The target is a GST C-terminal domain-containing protein from Cyanobacteriota, and the sequence used here may be just one domain of it. Its binding site is a helical surface made largely of nonpolar and aromatic residues, together with some small and acidic ones.

Target sequence: MEVKGGLFEILSKIKARPGLYIGRPSLSDLFIFLAGYKTARRELGIEPTVEEMRFYQEFHQFVEKKYNLHTSNAWAKIILLYCPDEKQGFERFFQLLEEFQQLGSQEIPADGIEDKEVIMSCVS

Starting design, an 81-residue minibinder: MSLEDMKKLFDKVFDESKSADEALQTLAKLSPNIPPESLALYHRMFGKAVFAFEDGMSLKEAKKVVSGELDIAIEVEKANN

Structure prediction before any mutation:
């Protein structure tokens, strides 16, 4: 029953009420929150789910492809380059996240490849 | 928890830790004890510490970044009252 808990549950709450959870709809502040969240769970030894690992491993490349860029800048900075302010960057992130997640639900690994093998390949 | 309590918590961790790694481990271990209404701010301040250390800041420098931001938040809260 807790298959979808963790990162995406928190992101859903932040999207619905950013004032309550991060103070304002700001992509820069959300990115800083995500860094803290990821680090805290790593220090506690909590393994990411398959979906969380896919986000950590692949979302940057997805954003680069979407904007036809190749850069070492974080995906938050890429998104903000094309938005007039932090609030629109925040809204754009959730649009891109939804698109990213829809691609993941449509992608089927090659025959016989389990999700953990795909993740380990991306990590290596 | 209050903003002042949050500041005291972070200040104590930075003051008592021997290294950036120890500070981050302590902050992570405290995370389950943070009240739900404060958890988002807690992780954002935690993230500030993470980036400060990634930029090569000392414990004292990271403390100034995090504590300074909380000081500003405290002053804003007082001004709105």

All structures here are modeled, so every effect on binding is a prediction rather than a measurement.

The starting binder meets the target with its second and third helices. Helix 2 lies against target Ala40, Glu43 and Leu44, while helix 3 covers target Tyr21 and the stretch from Asp29 to Ala40. Each trial makes one replacement in the best design so far, called the parent, and is judged against it.

Trial 1 puts leucine in place of Ala28, in helix 2, and predicted affinity falls sharply. The alanine nestles against target Ala40, Glu43 and Leu44, whereas the leucine variant cannot be placed reliably on the target. A space that suits a methyl group may be too tight for a branched chain.

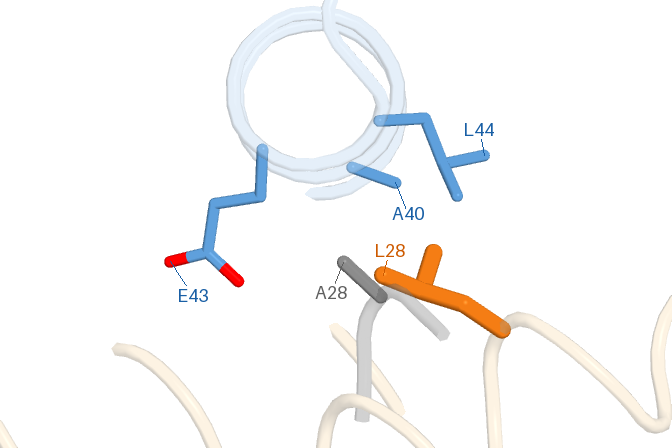
Leucine (orange) in place of binder Ala28 (gray), with target Ala40, Glu43 and Leu44 in blue. Only one of the repeated predictions is pictured each time, with dashes for its possible hydrogen bonds; the text follows the consensus of the predictions, so the two can differ.

In trial 2, methionine in place of Phe51, in helix 3, is predicted to weaken binding. The parent's ring rests on target Phe31, Ile32 and Ala35, and the variant has no dependable bound model. Methionine is also nonpolar, but its flexible chain probably covers this patch less well than a flat ring.

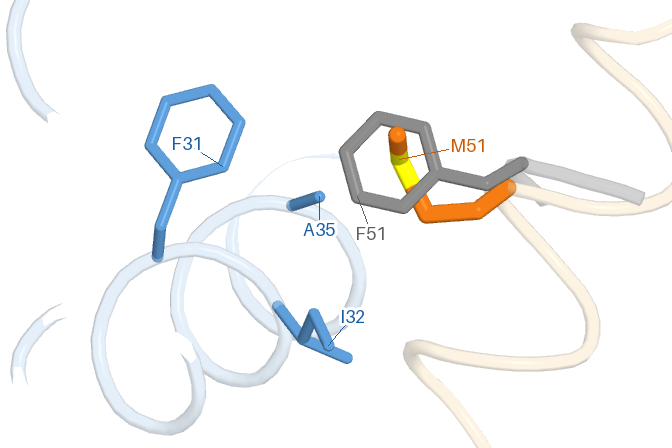
Methionine in place of binder Phe51, with target Phe31, Ile32 and Ala35.

Isoleucine in place of Gly47, also in helix 3, scores far below the parent in trial 3. The glycine only grazes target Ile32, Ala35 and Gly36, and with isoleucine the binder's position becomes uncertain. The likely value of glycine is that, having no side chain, it lets the two helices approach closely.

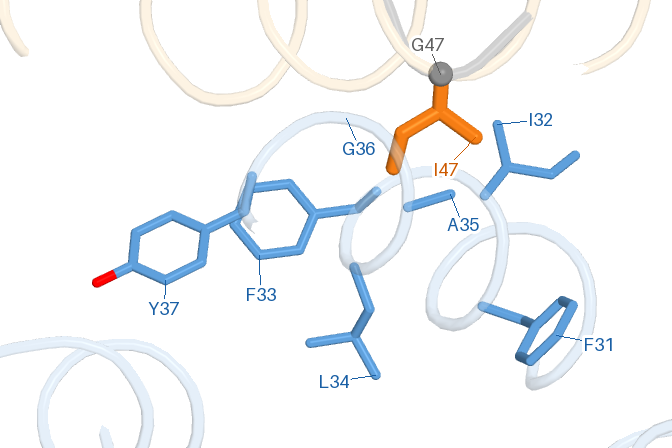
Isoleucine in place of binder Gly47, overlaid on the parent's pose, with target residues Phe31 through Tyr37.

Trial 4 tries isoleucine in place of Ala28, and predicted binding is reduced. No trustworthy arrangement emerges to replace the alanine's fit against target Ala40, Glu43 and Leu44. The penalty is smaller than with leucine, though added bulk is again a plausible cause.

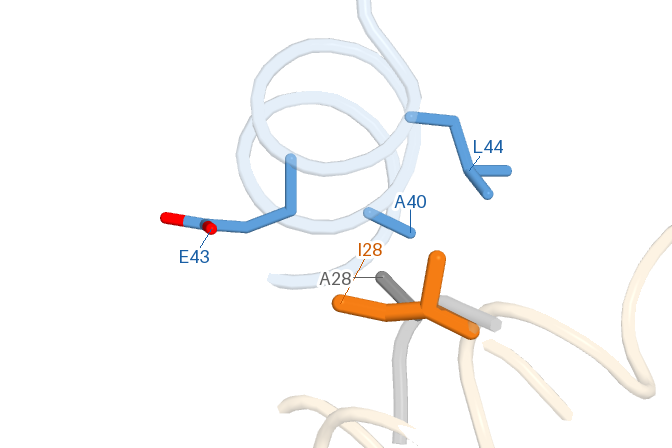
Isoleucine in place of binder Ala28, beside target Ala40, Glu43 and Leu44.

With leucine in place of Pro32, in helix 2, predicted affinity rises in trial 5. Both residues lie against target Leu44, so no new partner explains the gain. Leucine may offer a better nonpolar surface, and it restores the backbone NH that proline lacks, which could steady the helix. Leu32 is carried forward.

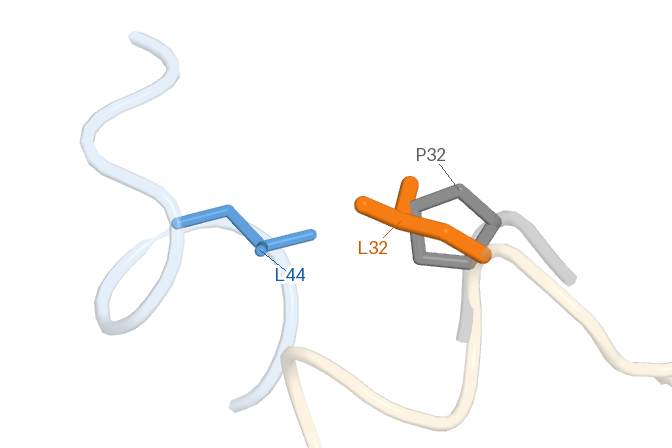
Leucine in place of binder Pro32, with target Leu44.

Trial 6 sets methionine in place of the neighboring Ser31, and the predicted effect is strongly negative. Serine makes only glancing contact with target Ala40 and Leu44, and the methionine variant finds no well-defined seat. Light contact evidently need not mean that there is room for a long side chain.

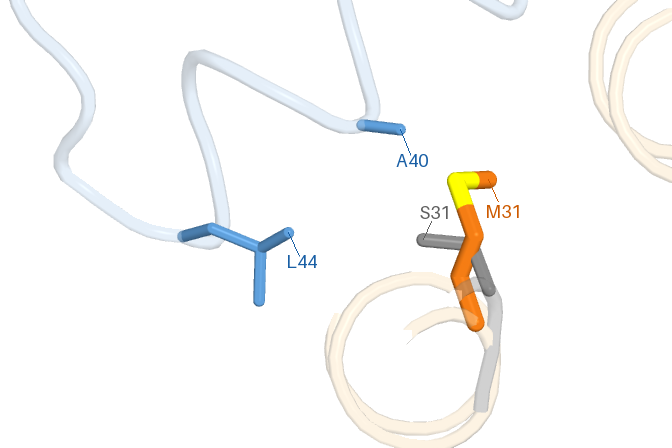
Methionine in place of binder Ser31, with target Ala40 and Leu44.

In trial 7, arginine in place of Ala28 greatly reduces predicted binding. Target Glu43, one of the alanine's neighbors, could in principle pair with a positive charge, but no reliable complex supports such a pairing. Arginine's size probably outweighs any attraction.

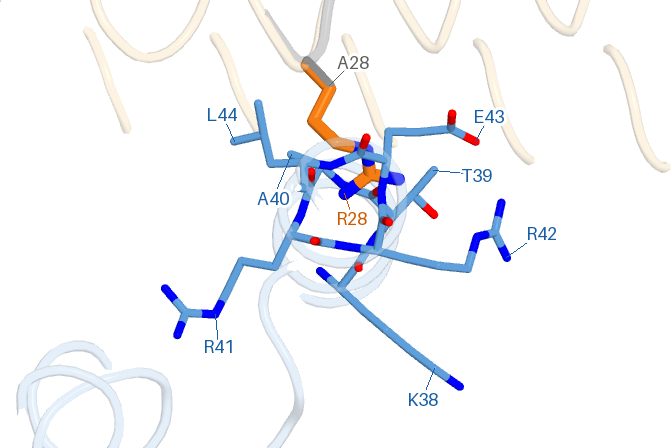
Arginine in place of binder Ala28, overlaid on the parent's pose, with target residues Lys38 through Leu44.

Phenylalanine in place of His43, in helix 3, is predicted to strengthen binding in trial 8. Histidine sits against target Phe33, Gly36 and Tyr37; phenylalanine keeps these partners and also reaches target Val3 and Ala40. A wholly nonpolar ring seems better matched to these surroundings than one whose nitrogens favor water or hydrogen bonds. Phe43 joins Leu32 in the parent.

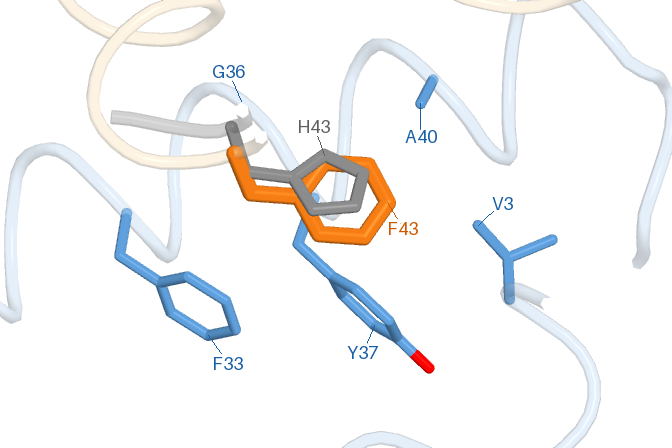
Phenylalanine in place of binder His43, with target Val3, Phe33, Gly36, Tyr37 and Ala40.

Trial 9 puts isoleucine in place of Asn33, in helix 2, and predicted binding is essentially unchanged. Neither residue keeps a consistent contact with the target, so the added nonpolar surface presumably has nothing to cover. The parent retains asparagine.

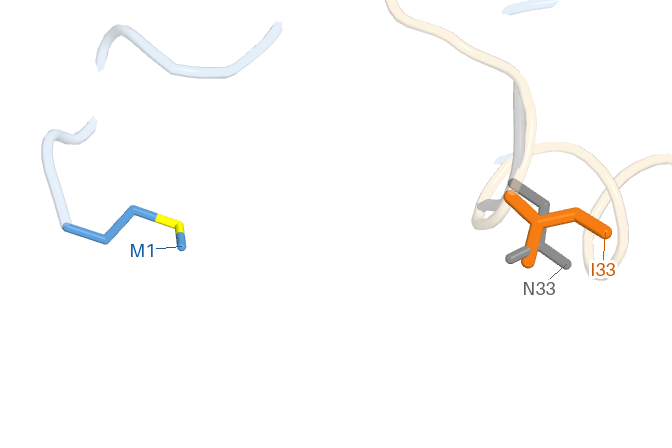
Isoleucine in place of binder Asn33, with target Met1.

In trial 10, isoleucine in place of Pro36, early in helix 3, scores below the parent. Proline brushes target Tyr21, whereas isoleucine leans on target Lys13. The new contact does not explain the loss; one possibility is that proline, often well suited to the first turn of a helix, helps set the local backbone.

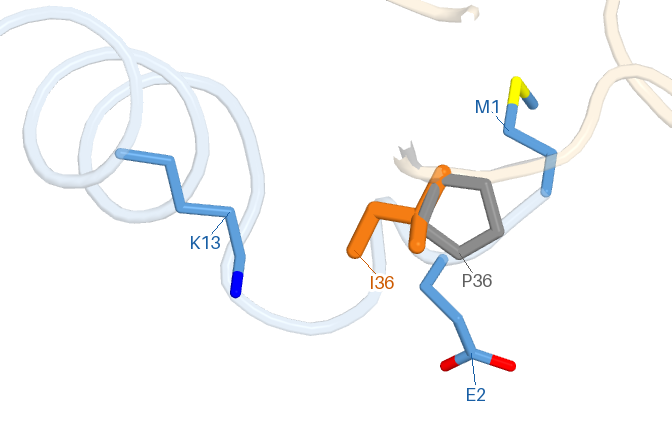
Isoleucine in place of binder Pro36, with target Met1, Glu2 and Lys13.

Trial 11 repeats leucine in place of Ala28, now alongside Leu32 and Phe43, and predicted affinity again falls steeply. This time the leucine is modeled against the alanine's own partners, target Ala40, Glu43 and Leu44. Elsewhere, however, binder Phe51 loses target Phe31, and binder Arg44 comes near the like charge of target Arg24. Extra bulk at one end of the interface appears to disturb the fit farther along it.

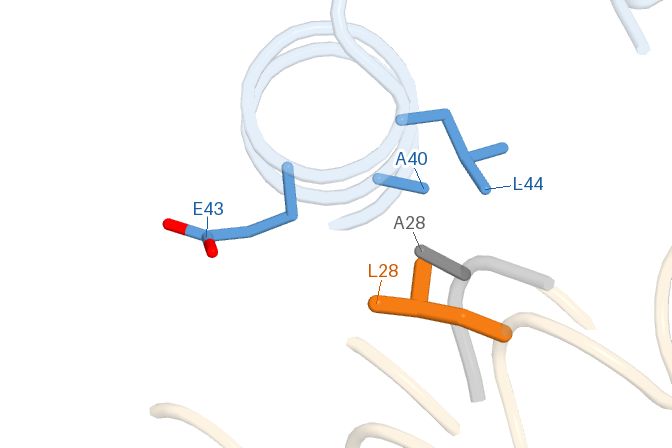
Leucine in place of binder Ala28, shown with target Ala40, Glu43 and Leu44.

Asparagine in place of Phe51 has a negative predicted effect in trial 12. The short amide loses target Phe31 and only skims target Ile32 and Ala35, while binder Arg44 also loses its contact with that isoleucine. Together with the methionine result, this suggests that the patch favors a broad nonpolar ring.

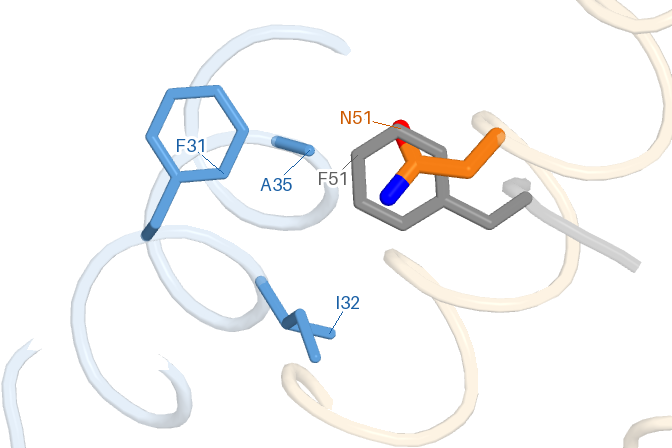
Asparagine in place of binder Phe51, with target Phe31, Ile32 and Ala35.

Trial 13, with arginine in place of Phe43, scores far below the parent. The ring's packing against target Val3, Phe33, Gly36, Tyr37 and Ala40 gives way to a complex that cannot be modeled with confidence. The order of phenylalanine, then histidine, then arginine fits a site where burying polarity is costly and burying charge more so.

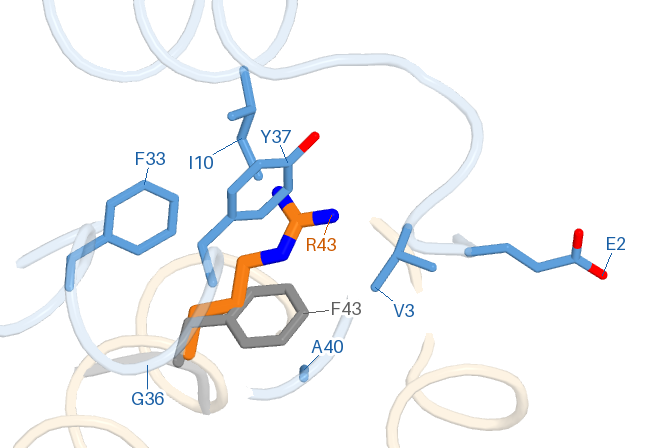
Arginine in place of binder Phe43, overlaid on the parent's pose, with target residues including Val3, Phe33, Gly36, Tyr37 and Ala40.

In trial 14, alanine in place of Ser31 leaves predicted affinity about level. Serine lightly touches target Met1, Val3, Ala40 and Leu44 in this parent, and alanine grazes only Val3. Given the result with methionine, small size seems to matter more than the hydroxyl group. Serine stays.

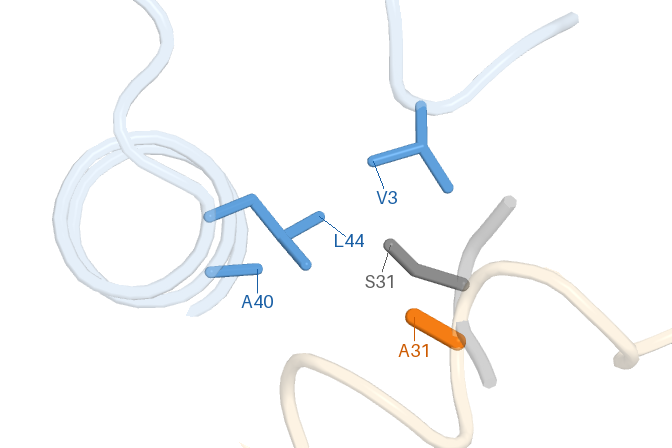
Alanine in place of binder Ser31, with target Val3, Ala40 and Leu44.

Trial 15 puts aspartate in place of Phe46, in helix 3, and is predicted to weaken binding severely. The phenylalanine covers target Gly36, Thr39 and Ala40, and the variant has no convincing bound position. These small residues leave room for a ring but offer no countercharge, so a carboxylate would probably give up its water for little return.

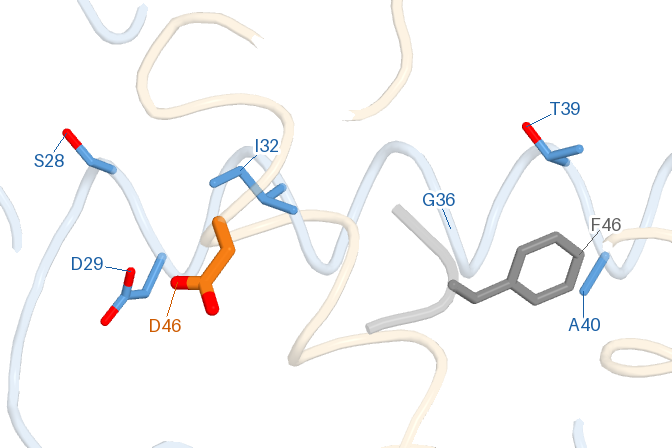
Aspartate in place of binder Phe46, overlaid on the parent's pose, with target residues including Gly36, Thr39 and Ala40.

Histidine in place of Glu37, in helix 3, scores about even with the parent in trial 16. Glutamate just reaches target Leu20 and Tyr21, and histidine makes no lasting contact. So slight a touch apparently contributes little, and the replacement is not kept.

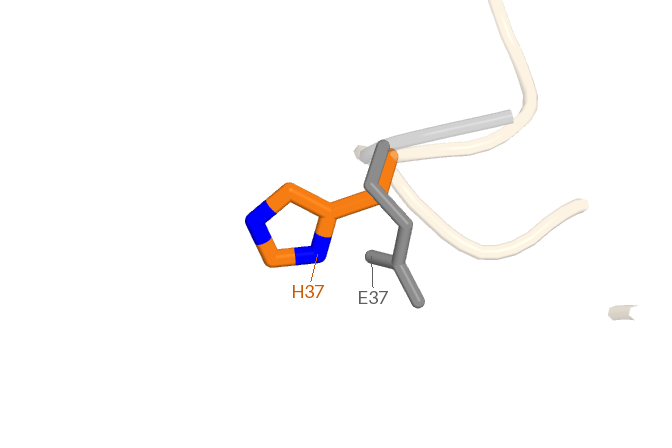
Histidine in place of binder Glu37, with the parent overlaid on the new pose and no target residue near enough to draw.

In trial 17, tryptophan in place of Ile34, in the loop between helices 2 and 3, reduces predicted binding. Isoleucine has only a marginal contact with target Met1, and tryptophan has no steady partner. The contacts explain little here, although the large ring might disturb the loop itself.

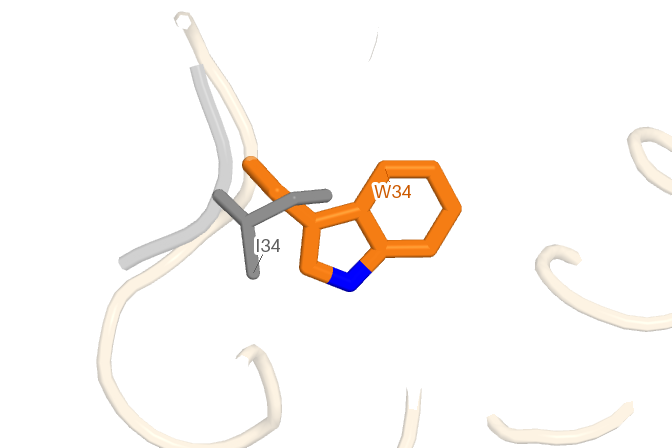
Tryptophan in place of binder Ile34, with no target residue near enough to draw.

Trial 18 tries methionine in place of Glu37, and the predicted effect is roughly neutral. Methionine settles against target Leu20, which glutamate only brushed. An added contact at the rim does not necessarily raise predicted affinity, and the parent keeps glutamate.

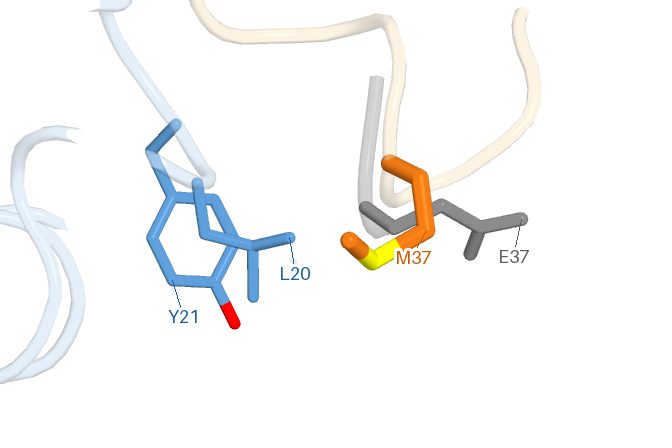
Methionine in place of binder Glu37, with target Leu20 and Tyr21.

With lysine in place of Arg44, in helix 3, predicted binding is greatly improved in trial 19. Both side chains lie along target Asp29, Ile32 and Phe33, but lysine also forms a salt bridge with Asp29 and a hydrogen bond to the backbone of target Ile22. Since the charge is the same, the gain probably comes from geometry: the compact ammonium group appears to reach both partners where the longer arginine, with its flat guanidinium group, does not. Lys44 is kept.

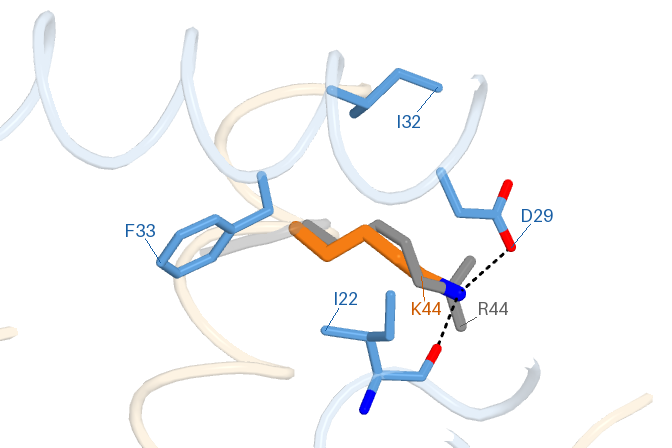
Lysine in place of binder Arg44, with target Ile22, Asp29, Ile32 and Phe33.

The best design overall combines leucine in place of Pro32, phenylalanine in place of His43 and lysine in place of Arg44. Its predicted binding is far better than that of the starting design, and its interface is modeled with confidence.

Final sequence: MSLEDMKKLFDKVFDESKSADEALQTLAKLSLNIPPESLALYFKMFGKAVFAFEDGMSLKEAKKVVSGELDIAIEVEKANN

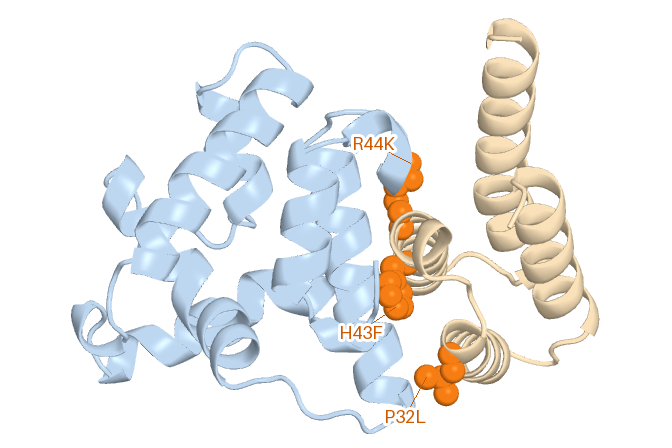
The final complex, with the target in pale blue, the binder in pale orange and the side chains that differ from the start as orange spheres.

Against this target, the predictions favor a closely fitted, largely nonpolar helical face with a well-placed positive charge. On binder helix 3, that means aromatic rings at position 43, against target Phe33 and Tyr37; at 46, over target Gly36, Thr39 and Ala40; and at 51, on target Phe31, Ile32 and Ala35. Lysine is preferred to arginine at binder position 44, where it engages target Asp29 and the Ile22 backbone. On helix 2, leucine is preferred to proline at position 32, beside target Leu44.

The predictions also favor small residues where the binder approaches most closely: alanine at 28, serine or alanine at 31 and glycine at 47. They argue against bulk at those positions, against charge at 43 or 46, and against giving up the ring at 51. At the binder's periphery, Ile34 and Pro36 score above the replacements tried, and the changes tried at 33 and 37 bring no predicted benefit.